The binder covered a patch of the ribonuclease VapC from Spirosomataceae where hydrophobic side chains from strands and helices lie among loops, with a lysine and an arginine at one edge.

Target: MVIDTSLLIEHLRATDKTQTTLATLPSGVAFFVSSITIYELYCGVKQPSHAIDIERLIKRITELPFDKLVAIQAGLIYSQLKRKNKMIGTGDILIAATALVYNQPVKTLNVKDFSRIDGLHLL

Starting minibinder, 68 residues in two helices: SLEEIRRLLRAIEAATRLIPLLKEQIKRNAAEGDDTAPEILRHIGVLLRQIRRNAARAERDYEEIRSQ

Initially, the binder's first helix laid L18, L21 and L22 across target F32, T62, P65 and Y102, while its loop reached target R60 and its second helix met target V29 and A30. All structures here were generated computationally, and the binding effects were predicted from them rather than measured. Each variant was built on, and compared with, the best design so far, called the reference.

L48R was predicted to be beneficial and became the reference. Neither side chain at this second-helix position made a lasting contact with the target, so the interface did not explain the gain.

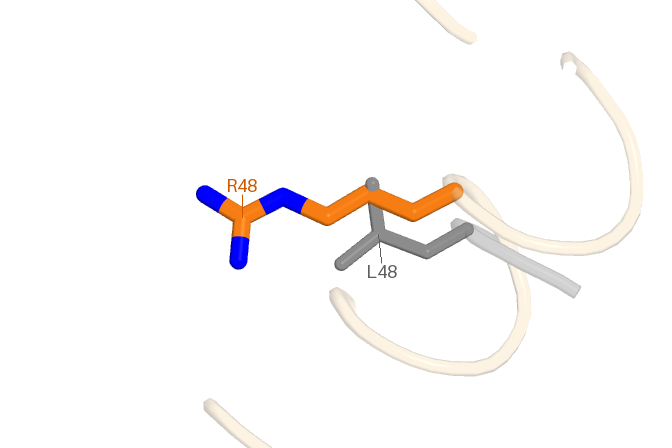
L48R, with the old side chain in gray and the new one in orange; target residues, blue in close-ups, are too distant to appear here. Throughout, dashed lines are the polar contacts of just the one model drawn; the text follows the consensus of the predictions, so the two can differ.

L21Q/E32Q/R42H/H43Y gave a large predicted loss, and the binder could no longer be placed reliably. In the reference, L21 had rested on target P65 and Y102, E32 had paired with target K59, and R42 and H43 had lain along target G28 to A30. Putting a polar amide on a hydrophobic surface was a plausible cause, though this variant could not separate the mutations.

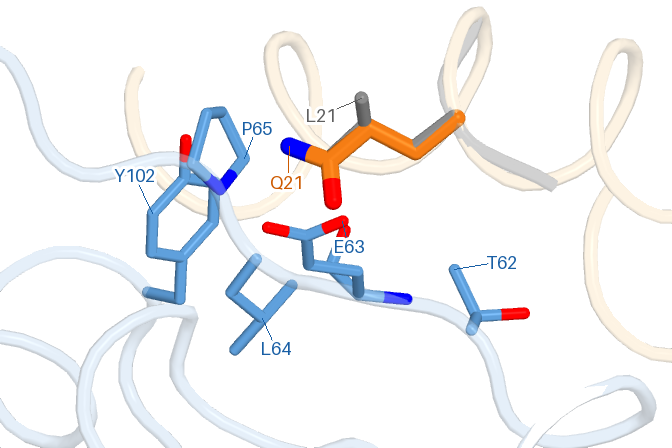
L21Q overlaid on the earlier pose, near target L64, P65 and Y102.

A14G/A15N/S67A was predicted to bind more tightly and was carried forward. On the first helix, N15 formed a hydrogen bond to target N103 where alanine had made no stable contact, while G14 gave up most of the packing against target Y102 and N103. Binder L18 also gained target Q104, and position 67 stayed off the interface. An amide suits this polar edge, but its contribution was not isolated.

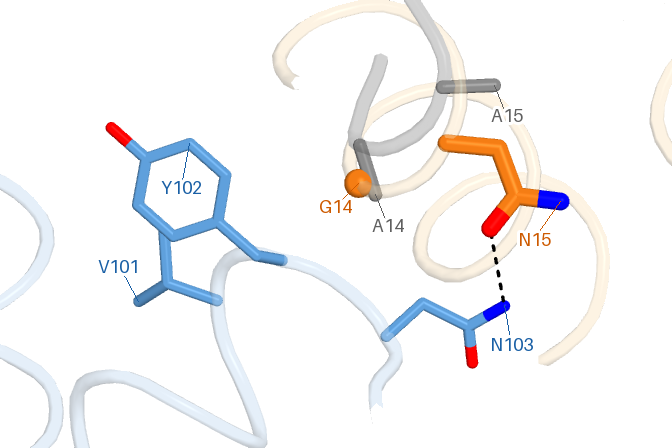
A14G and A15N beside target V101, Y102 and N103.

With R17A/L18R/L47N, predicted binding became much weaker, and no dependable pose emerged. The mutations removed the packing of R17 on target L69 and Y102 and put a charge where L18 had met target F32, Y102 and Q104. Either could have been costly. Binder L47 had not engaged the target, though it may have supported the fold.

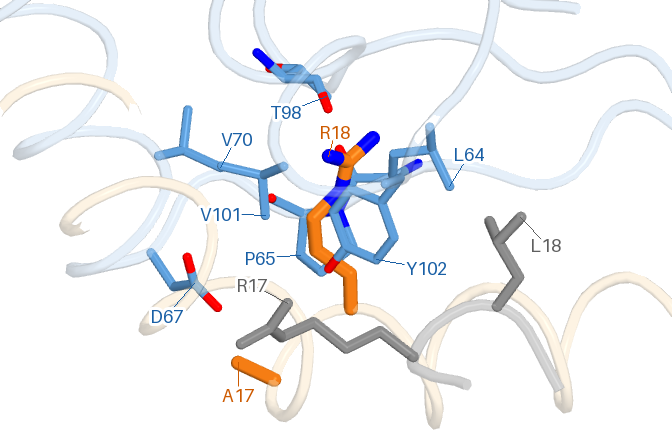
R17A and L18R overlaid on the earlier pose, near target L64, P65, V101 and Y102.

N15H/L21Q/N29K was predicted to be strongly deleterious, leaving the binding mode uncertain. It replaced the asparagine bonded to target N103, again made binder position 21 polar, and brought a lysine near target K59 and R60, where repulsion would be expected.

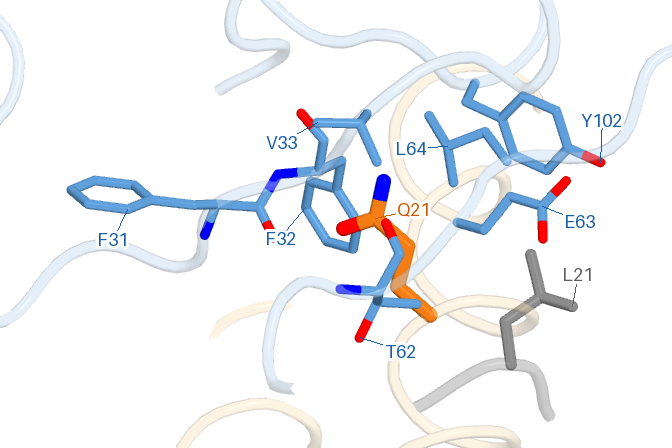
L21Q superimposed on the earlier pose, with target F32, T62, L64 and Y102.

D34I/H43S/I65V was predicted to be neutral and was not kept. In the binder's loop, I34 still packed against target R60 but could not form the aspartate's salt bridge. S43 only grazed target A30, where histidine had covered both V29 and A30, and binder position 65 stayed out of contact. Either the lost interactions mattered little or other effects offset them.

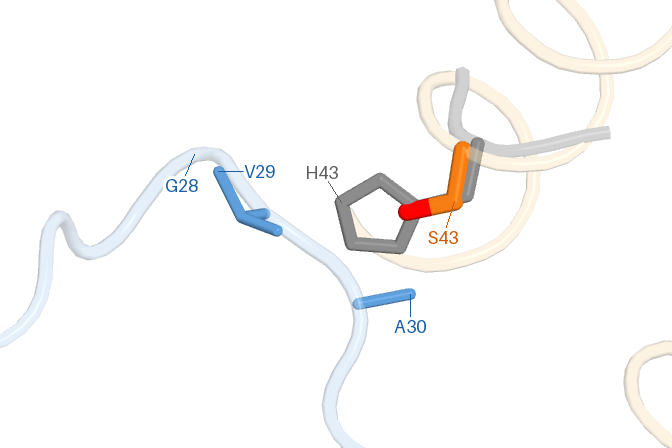
H43S next to target G28, V29 and A30.

A large predicted loss followed R17I/D34Y/L47M, which had no trustworthy pose. A short, branched isoleucine may have been unable to lie along target L69 and Y102 as R17 had. The tyrosine also removed the charge facing target R60, although the previous variant had tolerated that. Binder position 47 had been outside the interface.

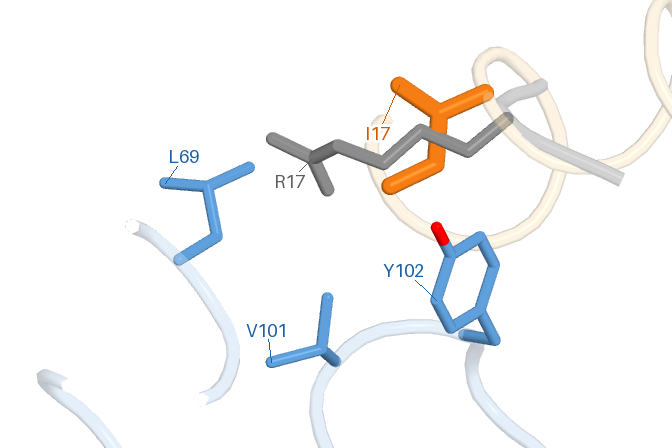
R17I with target L69, V101 and Y102.

G14A/L18A/H43R/A67Q was predicted to bind far more weakly and could not be positioned with confidence. It shortened the leucine lying on target F32 and Y102 and put a long, positive side chain where H43 had met target V29 and A30. Binder positions 14 and 67 had made little or no contact. Without a pose, the cause remained open.

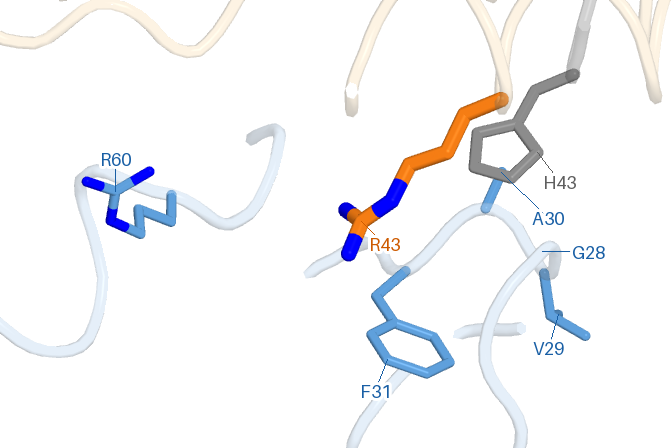
H43R near target G28, V29, A30 and R60.

L18A/E32D/G45A brought a predicted gain and became the reference. A18 retained only target F32, but binder L22 now reached target A30 and H43 hydrogen-bonded to the backbone of target S27, although Q25 lost a hydrogen bond to target T62. The smaller residue may have let the helices settle differently. E32 had by then sat near the like-charged target E55, which D32 avoided, and position 45 made no contact. Since L18A also appeared in the preceding variant, its effect could not be read apart from its companions.

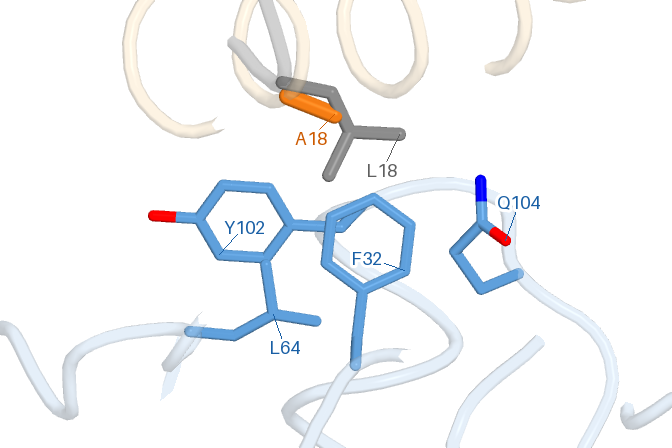
L18A among target F32, L64, Y102 and Q104.

For R17Y/A18L/E39S, the prediction was a large loss. Y17 packed against target L69, V101 and Y102 but lacked the arginine's hydrogen bond to the V101 backbone. L18 regained target Y102 and Q104, and S39 lost a glancing contact with target S27. Elsewhere, binder L21, L22 and H43 let go of target L64, A30 and S27, respectively, suggesting that bulk at one end disturbed the fit farther along.

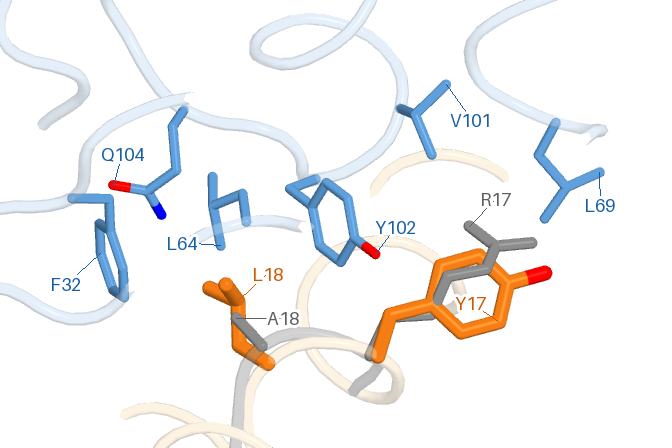
R17Y and A18L against target F32, L69, V101 and Y102.

E24Q/N29D/D34I/D61A was predicted to bind more tightly, and all four mutations were kept. N29 had only brushed target K59 and R60, whereas D29 packed against R60 and formed a salt bridge with it, as did the existing D32. I34 gave up the loop's salt bridge but retained its packing. The target arginine thus had acidic partners on the first helix and a hydrophobic neighbor in the loop, a likely source of the gain, since binder positions 24 and 61 made no stable contacts.

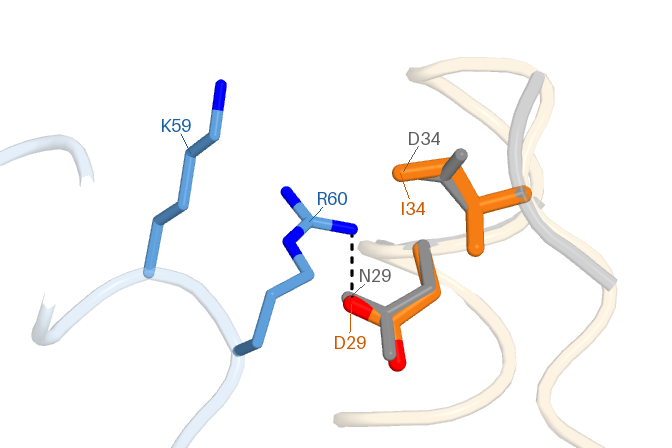
N29D and D34I beside target K59 and R60.

N15M/L22N/D29Q produced a large predicted loss and a different pose. M15 lost the hydrogen bond to target N103, and N22 retained target F32 but not A30 or T62. Q29 left target R60 for A30 and the backbone of target V29 and F31. These new hydrogen bonds apparently did not make up for the lost packing and charge pairing.

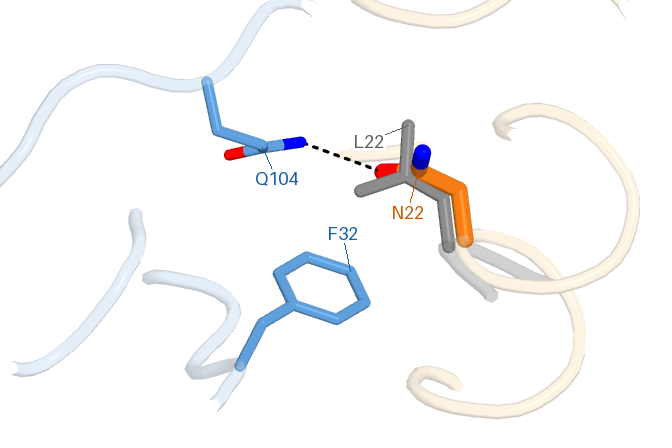
L22N, with the old binder overlaid on the new pose, near target F32 and Q104.

P20Q/H43F/A45R/E59S was predicted to be deleterious. F43 lay against target G28, V29 and A30 but had no ring nitrogen to bond to the backbone of target S27. Binder L22 also lost its packing on target A30, and D32 on target R60. The other mutated positions stayed off the target, which pointed toward H43F without proving it responsible.

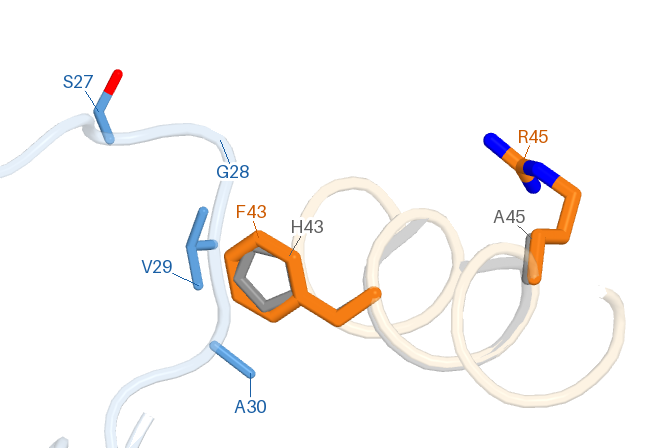
H43F and A45R with target S27, G28, V29 and A30.

Q25E alone was predicted to bind much more weakly. This first-helix glutamine had hydrogen-bonded to the backbone of target K59, whereas glutamate only skimmed target K59 to T62, and D32 lost its packing on target R60. The two side chains are nearly the same shape, but only the amide can donate a hydrogen bond. That donor probably mattered more here than another negative charge near the basic edge.

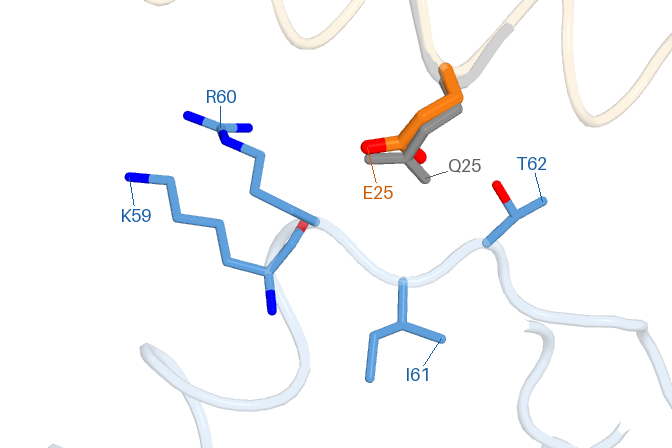
Q25E alongside target K59, R60, I61 and T62.

A18L/I34E/A67S led to a predicted loss. L18 touched more of the target than alanine had, adding L64, Y102 and Q104, yet binder R17, L22 and H43 lost target L69, A30 and S27, respectively. The last two contacts had also disappeared when leucine was previously restored, consistent with it acting as a wedge. E34 packed against target R60 without a salt bridge, and position 67 remained uninvolved.

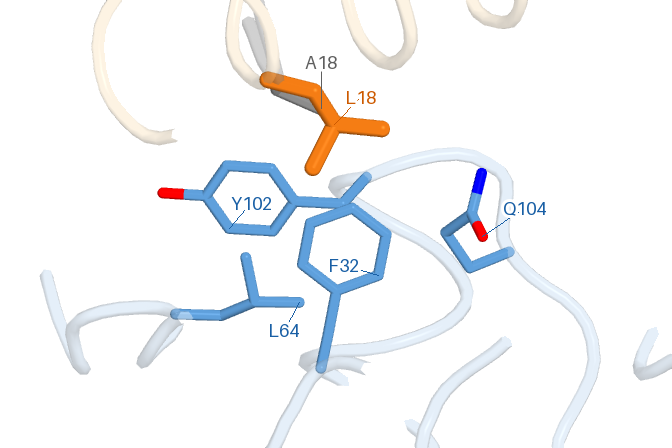
A18L facing target F32, L64, Y102 and Q104.

N15L/L21F/Q25L/D29A was predicted to be highly deleterious and yielded no reliable complex. It removed the polar groups that had engaged target N103, K59 and R60 and enlarged the side chain against target L64, P65 and Y102. Added hydrophobicity seemed a poor substitute for those specific interactions.

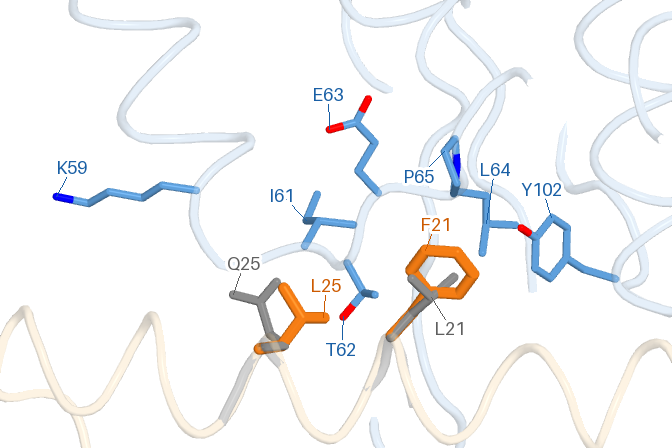
L21F and Q25L overlaid on the earlier pose, near target K59, T62, L64, P65 and Y102.

L21Q by itself caused a large predicted loss, with no convincing pose. Leucine had nestled against target L64, P65 and Y102, where an amide would probably shed water without finding adequate hydrogen-bond partners. This mutation could therefore have been enough to account for both earlier losses that included it.

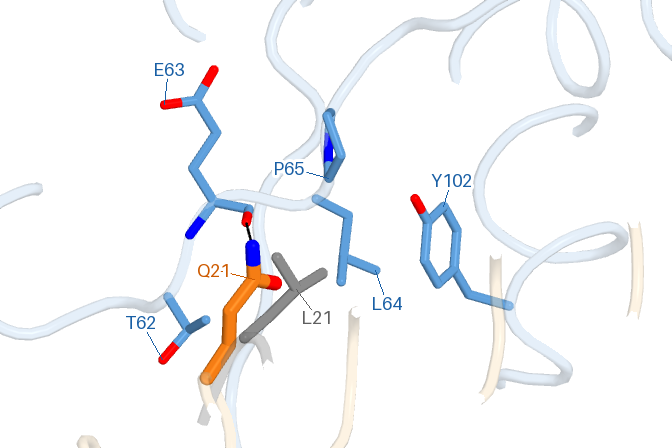
L21Q by target T62, L64, P65 and Y102.

G14F was predicted to bind far more weakly. Glycine had scarcely met the target, while phenylalanine packed against target L100 to N103. However, binder R17 traded its packing on target L69 for a salt bridge with target D67, and D32 lost its packing on target R60. The ring may have propped the helix out of position.

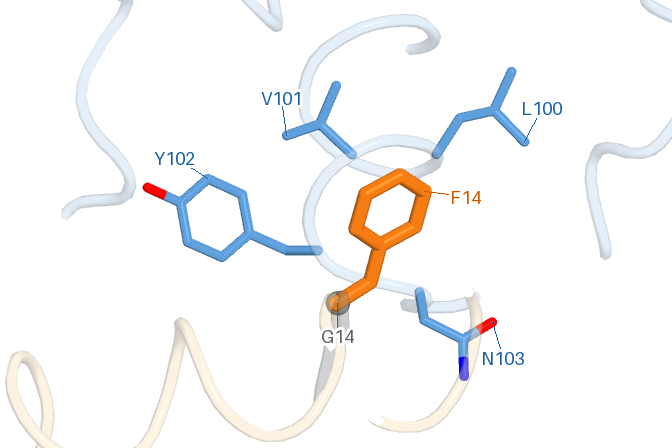
G14F against target L100, V101, Y102 and N103.

The best design overall was the one reached with E24Q/N29D/D34I/D61A, which also carried L48R, A14G/A15N/S67A and L18A/E32D/G45A. It was predicted to bind much more tightly than the start, with a confidently modelled interface.

Final sequence: SLEEIRRLLRAIEGNTRAIPLLKQQIKRDAADGIDTAPEILRHIAVLRRQIRRNAARAERAYEEIRAQ

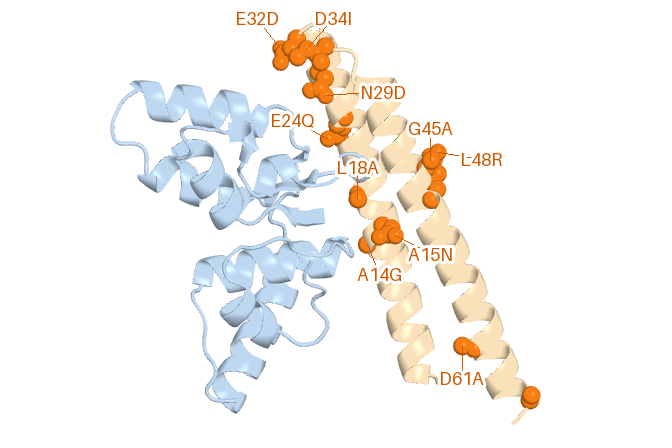
The final complex, with the target in pale blue, the binder in pale orange and the side chains that differ from the start as orange spheres.

For this target, the predictions favored a hydrophobic center, with binder L21 on target L64, P65 and Y102 and binder L22 on target A30, F32 and T62. Around it, they favored specific partners from the binder: N15 for target N103, R17 along target L69 and Y102, Q25 for the backbone of target K59, and H43 for the backbone of target S27. Target R60 was best accommodated by binder D29 and D32, with I34 alongside. Small residues at binder positions 14 and 18 appeared to let these contacts form together.

Single mutations gave the clearest evidence of what to avoid in the binder: a polar amide at 21, an acid at 25 and a bulky ring at 14. The other preferences rested on combined mutations and were less certain. Several larger side chains added local contacts yet accompanied predicted losses, so the predictions favored preserving the fit of the whole interface over filling any one spot.